# Minibinder mutations against a Periweissella dehydratase

A loop histidine, the catalytic residue typical of this enzyme family, marks the site on the target, 3-hydroxyacyl-[acyl-carrier-protein] dehydratase from Periweissella. Around it lie short helices, further loops and several strands. The binder has 90 residues and faces the site with two helices. Every structure and every statement about binding here comes from computational prediction, not measurement.

Target sequence: MSDEVILDSVAIQKILPHRYPMLMIDQVVGLEPGVSCTAIKNVSVNEEIFVGHFPGDPVLPGAFVIEALAQTGAVALLSMPEFEGKTAYFGGIKTAKFRKMSKPGTQLRLEVTLDKIRGNIGQGKGIAYIGTKKAVDAELTFVIG

Starting binder: SSGVNFMKSGVEFLRERHKFFEKAVEEGIKDAEDFEMVMDNHLDLMEVIIRELAKNEEAREQMEKIYEEAKKLLKERLKKLKEEEEKANQ

Predicted starting complex, target first:
């Protein structure tokens, strides 16, 4: 897998409105506008969620991995010229499978492929990997506004 | 200790998630079938959040209350959209 950074955190913030503590992705390492995006999240001990989830046993909630997948998909959508200047809101999911826990020190590879874009509604499939193993996968829905 | 349970709790995350959803659909979806599909997917996401982030029964009860109110309001909006579509087709 290529380690080349296509978008660093500053460049991502020019596309996504998310900021600390809701910006979940660190780097984009693969991008085909309107088609797919691959992003990296490094799970750090310093994340605020670990104060409460769980004391003495930090685990990144699966729902936050889902949010990271959504932000990855939003990059693919908002990189399209016709959506420049818009926001991609994470509208929901059809399914979600939670297979492996993510703890501080884990690097998540987030891969989202867009299945269809109809009007202002986008749909895609996301998979979060730890190494070669799937940690979370879900079907994602976006509303572009 | 301030903000620990509220800023990182499932209750706060769920509330903010729904707030963003409401903003996204406020002006953007006029087709009742599209709204229903997006609404159902959003409610499914809220259920996942409750399952993943409810740390105890008290938190679960709070999150379920947020979910039920959100569901009620979204279904009311869906009903209004269907009525507007029926009037437009007459």

Each mutant is made from the reference, the best design up to that point, and compared with it. All mutations are in the binder.

1. N41E leaves computed binding about the same, and the reference stays. In helix 2, the binder's Asn41 rests on target Gly92 and Ile93, makes a backbone hydrogen bond with Ile93 and also bonds to target Thr141. The longer glutamate keeps the Thr141 bond and reaches target Lys94, but the backbone bond is missing. The gain and the loss may roughly cancel.

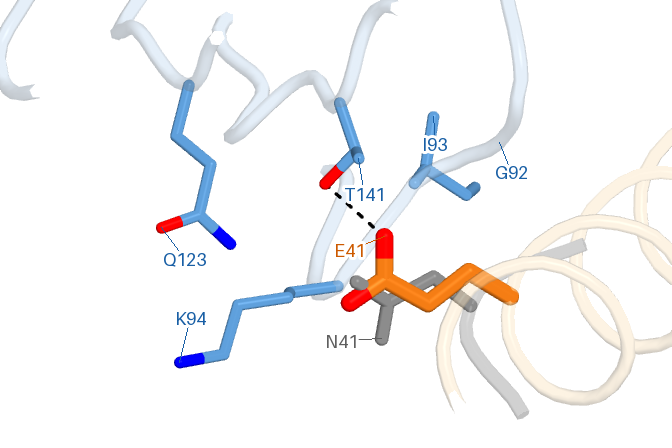
N41E is shown near target Gly92, Ile93, Lys94 and Thr141, with the old side chain gray, the new one orange and target residues blue. In every panel, a dashed line is a polar contact in that particular model; the text follows the consensus of the predictions, so the two can differ.

2. F20Y has no appreciable predicted effect and is not kept. The binder's Phe20, in helix 1, only grazes target Tyr89, and tyrosine does the same. The added hydroxyl finds no partner on the target, which probably explains why so little changes.

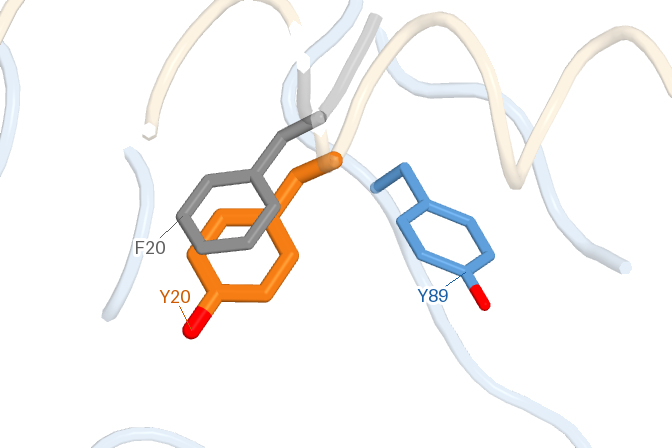
F20Y is shown beside target Tyr89.

3. F21M with E52R is predicted to diminish binding, so neither is kept. In helix 1, methionine lies against target Gly91 just as the binder's Phe21 does. In helix 2, the binder's Glu52 hydrogen-bonds to the backbone of target Gly62, whereas arginine gives up that bond and leans on target Phe98. The charge reversal is the likelier cause, although the pair does not separate the two effects.

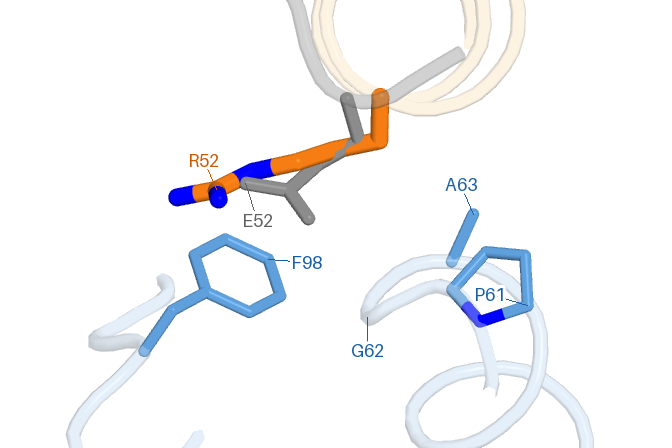
E52R is shown with target Pro61, Gly62, Ala63 and Phe98.

4. With A24S and D34E, computed binding goes down and the reference is unchanged. The binder's Ala24, in helix 1, fits against target Tyr89 and Val143, while the more polar serine touches only Tyr89. In helix 2, the binder's Asp34 forms a salt bridge with target Arg118. Glutamate stays against target Ile121 but loses the bridge despite having the same charge. Either loss could account for the result.

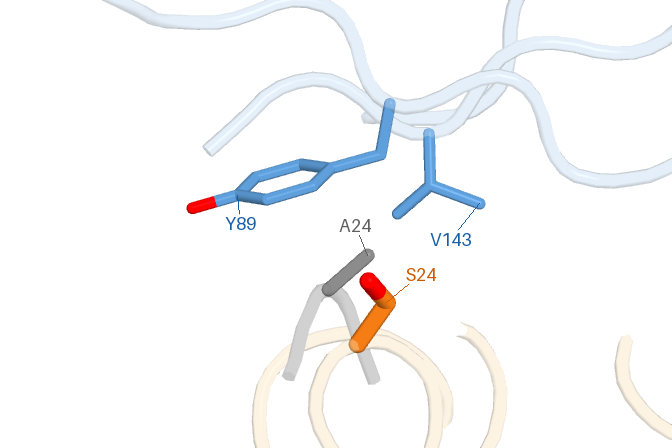
A24S is shown with target Tyr89 and Val143.

5. The mutant carrying F13M and H42R is predicted to bind worse and is set aside. Methionine preserves the contacts that the binder's Phe13, in helix 1, makes with target Met22 and Phe64, though without a flat ring. In helix 2, the binder's His42 has a backbone hydrogen bond with target Gly91, and arginine merely brushes that strand. Binder Ala24 and Ile29 also lose contact with target Val143, suggesting a wider loosening that cannot be assigned to one mutation.

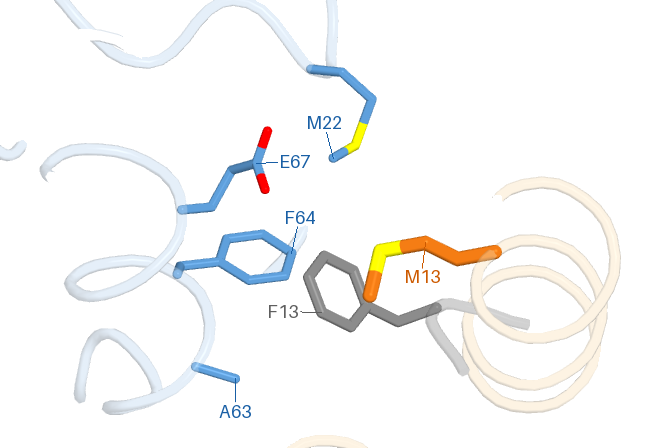
F13M is shown among target Met22, Ala63, Phe64 and Glu67.

6. L53F is predicted to boost binding and becomes the reference. Near the end of helix 2, the binder's Leu53 sits on target Pro61 and Ala63. Phenylalanine keeps Pro61 and trades Ala63 for target Ile49 and His53, the loop histidine. Its broad ring probably covers this patch of aliphatic and ring surfaces more fully. The neighbouring binder Glu52 now settles against Pro61 too.

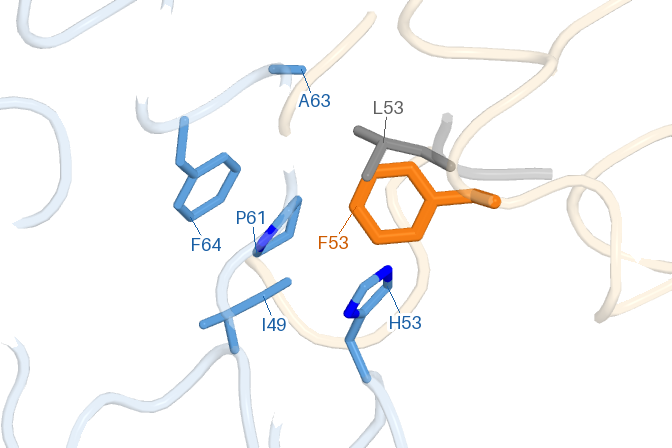
L53F is shown with target Ile49, His53, Pro61, Ala63 and Phe64.

7. For E52Q the predicted effect is negative, and glutamate stays. In the reference, the binder's Glu52 touches target Pro61 and hydrogen-bonds to the backbone of target Gly62 and Ala63. Glutamine retains those bonds but moves from Pro61 toward Gly62 and target Phe98. These backbone groups begin a helix, where a negative charge is often favourable. A preference for the carboxylate would fit both this mutant and the earlier one with arginine.

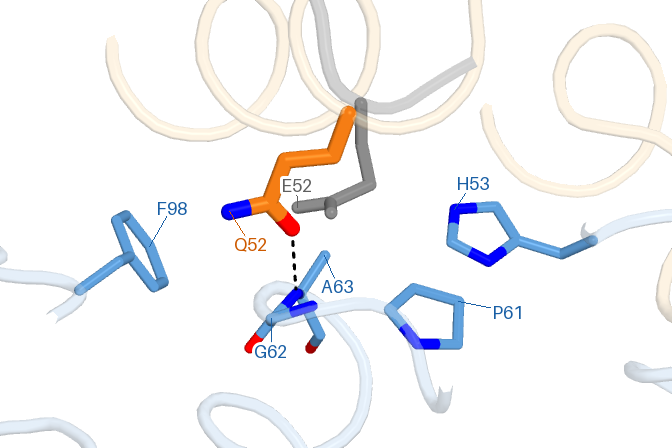
E52Q is shown near target Pro61, Gly62, Ala63 and Phe98.

8. After F21L, computed binding is essentially level, so the reference keeps Phe21. Leucine covers target Gly91 as the ring does, and the loss of a few contacts elsewhere, including binder Val38 with the same glycine, has little apparent cost. This position seems to need a hydrophobic side chain rather than a specifically aromatic one.

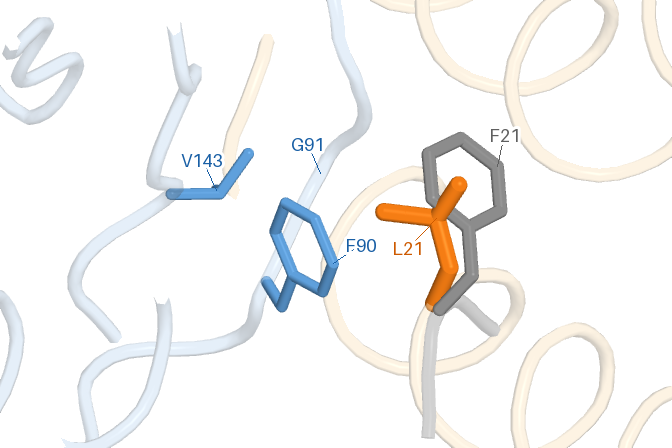
F21L is shown with target Phe90, Gly91 and Val143.

9. Computed binding goes up with K8H, which is carried forward. In the loop before helix 1, the binder's Lys8 touches only target Val51. Histidine nestles against target Glu48, Ile49, Val51 and Gly52, and hydrogen-bonds to Glu48 through both backbone and side chain. Binder Phe6 also moves from target Pro21 and Met22 to Glu48. A compact ring that can both pack and hydrogen-bond plausibly anchors this loop better than a flexible lysine.

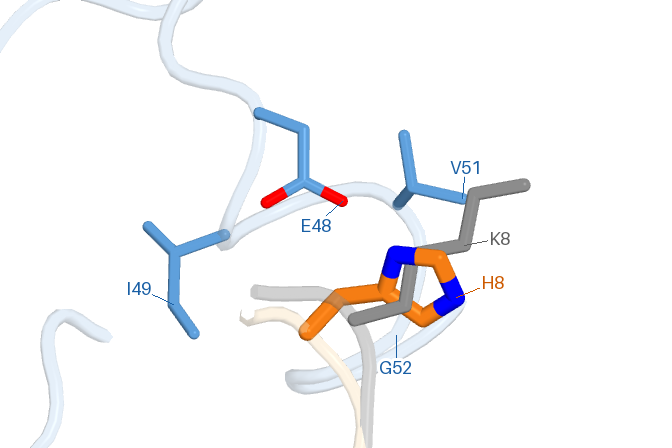
K8H is shown against target Glu48, Ile49, Val51 and Gly52.

10. F13M, this time alone, is predicted to bind far worse and is dropped. In the current reference, the binder's Phe13 is surrounded by target Met22, Ala63, Phe64 and Glu67. Methionine holds on only to Phe64, and binder Phe6 and Met7 lose their contacts with target Glu48. The ring appears to fill a hollow and help position the preceding loop. This mutation may therefore have contributed to the decline in mutant 5.

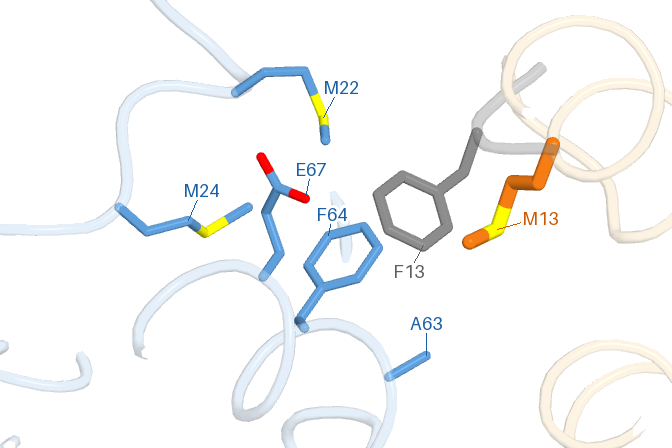
F13M is shown with target Met22, Met24, Ala63, Phe64 and Glu67.

11. I49S has a strongly negative predicted effect and is not adopted. The binder's Ile49, in helix 2, makes only glancing contact with target Ala63, and serine makes no lasting contact at all. That small direct loss hardly explains the outcome. However, binder Phe6, Met7 and His8 also lose interactions with target Glu48, so the isoleucine may support the binder's own packing and thereby the placement of its loop.

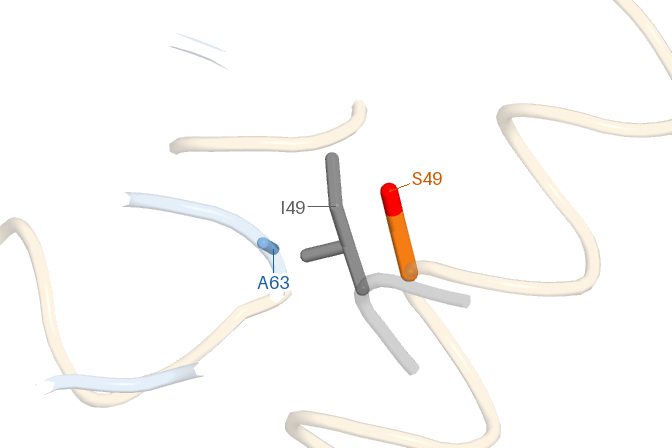
I49S is shown beside target Ala63.

12. Combining F20V and D34V sends computed binding sharply down, and the reference stands. The binder's Phe20 now rests on target Met22 and Tyr89, while the shorter valine scarcely reaches Tyr89. Valine in place of binder Asp34 still meets target Ile121 but cannot form the salt bridge with Arg118. The binder's loop again loses backbone bonds to target Glu48. Valine is also a poor helix former, so either mutation could act through the fold as well as through lost contacts.

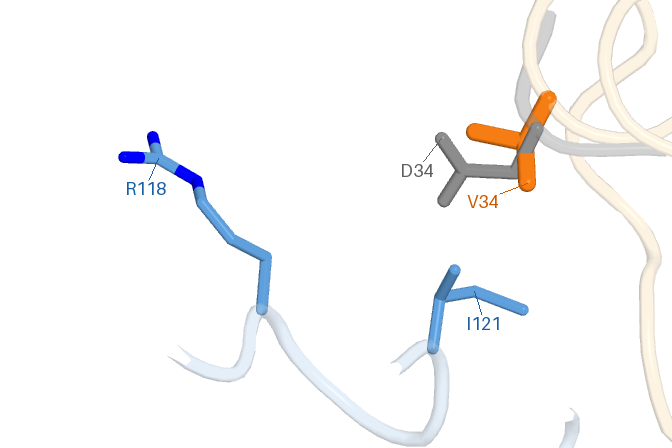
D34V is shown with target Arg118 and Ile121.

13. R17P together with N41D is predicted to diminish binding greatly, and both are discarded. In helix 1, the binder's Arg17 forms a salt bridge with target Glu67, lies against target Phe90 and bonds to its backbone. Proline does none of this and tends to break helices. Aspartate keeps the contacts of binder Asn41 and adds a salt bridge with target Lys94. The binder shifts on the target as a whole, and proline is the more plausible cause, though it is not tested alone.

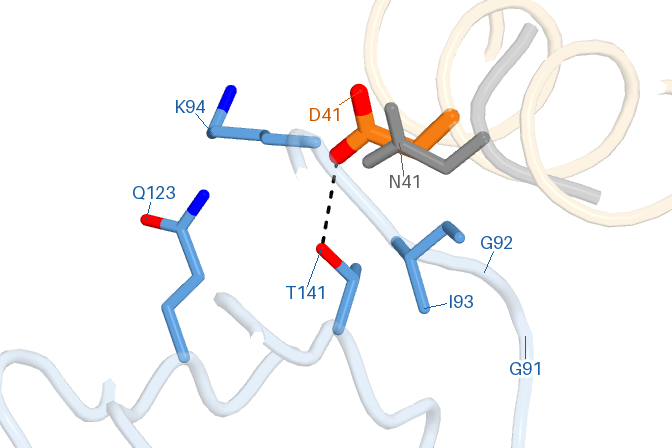
N41D is shown near target Gly92, Ile93, Lys94 and Thr141.

14. The predicted effect of N41E plus L45F is positive, and both enter the reference. In helix 2, the binder's Leu45 lies on target Phe90, Gly92 and Ile93. Phenylalanine gives up Gly92 but extends to target Ala63 and Ile66, spanning the hydrophobic surface between strand and helix. Binder Glu41 reaches target Lys94 and this time retains the backbone bond with Ile93, although binder His42 loses its bond with target Gly91. Since N41E alone was neutral in an earlier reference, the larger ring probably supplies much of the gain.

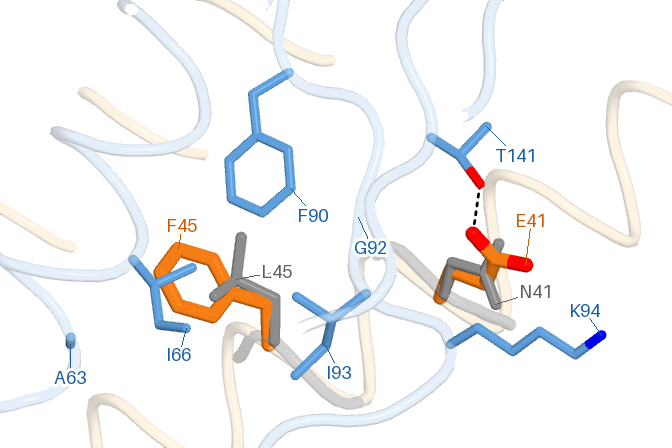
N41E and L45F are shown with target Ala63, Ile66, Phe90, Ile93, Lys94 and Thr141.

15. M37Q makes little difference to computed binding, and methionine is retained. The binder's Met37, in helix 2, skims target Ile121, Gln123 and Thr141. Glutamine is similarly distant from target Lys94, Arg118, Gln123 and Thr141. Neither engages firmly, which suggests a tolerant position at the rim.

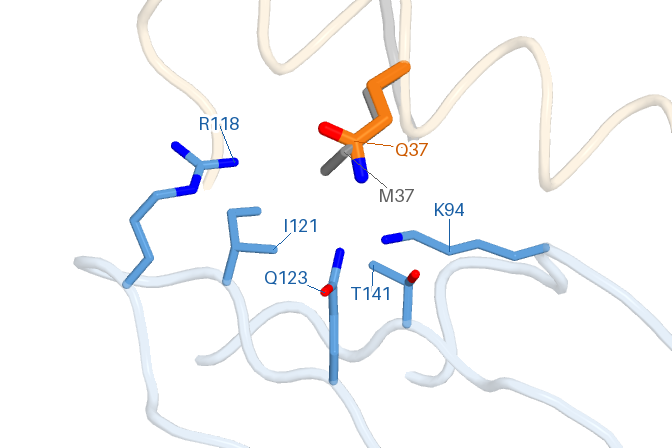
M37Q is shown near target Lys94, Arg118, Ile121, Gln123 and Thr141.

16. With F20K and A24I, the binder is predicted to bind worse, so the reference holds. Binder Phe20 here touches target His18, Met22 and Tyr89, and lysine keeps only Tyr89. Isoleucine meets the same target residues as binder Ala24, Tyr89 and Val143, so its extra bulk finds no new partner. Binder Phe6 and Met7 also lose contacts. Crowding at position 24 or lost packing without compensation at position 20 could be responsible.

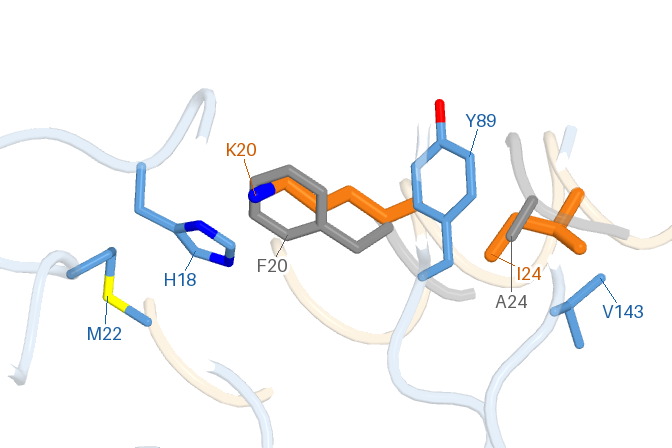
F20K and A24I are shown with target His18, Met22, Tyr89 and Val143.

17. F20E and D44K together are predicted to boost binding, and this mutant becomes the reference. Like lysine, glutamate at binder position 20 keeps target Tyr89 and loses His18 and Met22. It also gains a hydrogen bond to the backbone of target Phe90, despite lying near the like-charged target Glu67. In helix 2, the binder's Asp44 hardly reaches target Ile93, whereas lysine lies along it and bonds to the backbone of target Lys94. The new bonds to the strand may outweigh the repulsion, but neither mutation can be credited separately.

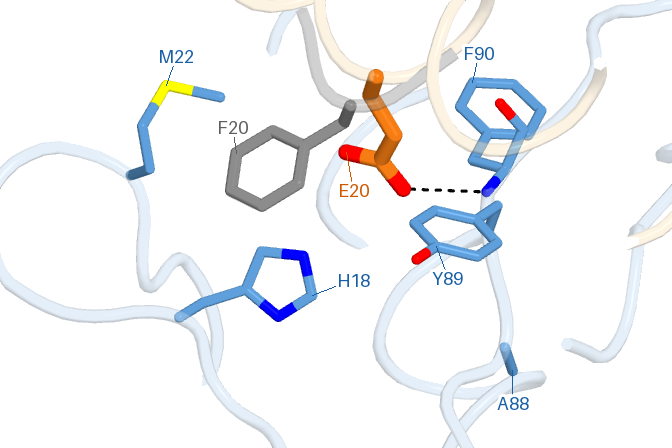
F20E is shown with target His18, Met22, Ala88, Tyr89 and Phe90.

This last reference is the best design overall. It carries K8H, F20E, N41E, D44K, L45F and L53F, has a confidently modelled interface and is predicted to bind far better than the starting binder.

Final binder: SSGVNFMHSGVEFLRERHKEFEKAVEEGIKDAEDFEMVMDEHLKFMEVIIREFAKNEEAREQMEKIYEEAKKLLKERLKKLKEEEEKANQ

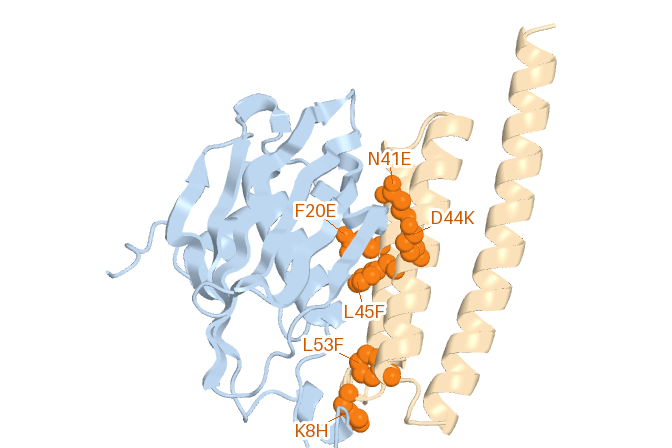
The whole final complex is shown with the target pale blue, the binder pale orange and the side chains that differ from the start as orange spheres.

The predictions favor aromatic rings on the target's hydrophobic patches. These are binder Phe13 against target Met22 and Phe64, binder Phe53 against target Ile49, His53 and Pro61, and probably binder Phe45 between target Ile66 and Phe90. They also favor histidine at binder position 8, bonded to target Glu48, and glutamate at position 52, facing the backbone at target Gly62.

Evidence from paired mutations is less direct. It supports keeping binder Arg17 opposite target Glu67, binder Asp34 opposite target Arg118, and a small alanine at position 24. It also favors binder Glu20 and Lys44 together, with side chains that reach the backbone of the target strand running from Tyr89 to Lys94. Binder positions 21, 37 and 41 tolerate the modest substitutions tried alone.

The changes to avoid are removing the ring at binder position 13, neutralizing or reversing the charge at 52, and, by inference, putting proline into helix 1. Binder Ile49 is best left large and hydrophobic, since a residue that hardly meets the target can still matter greatly to predicted binding.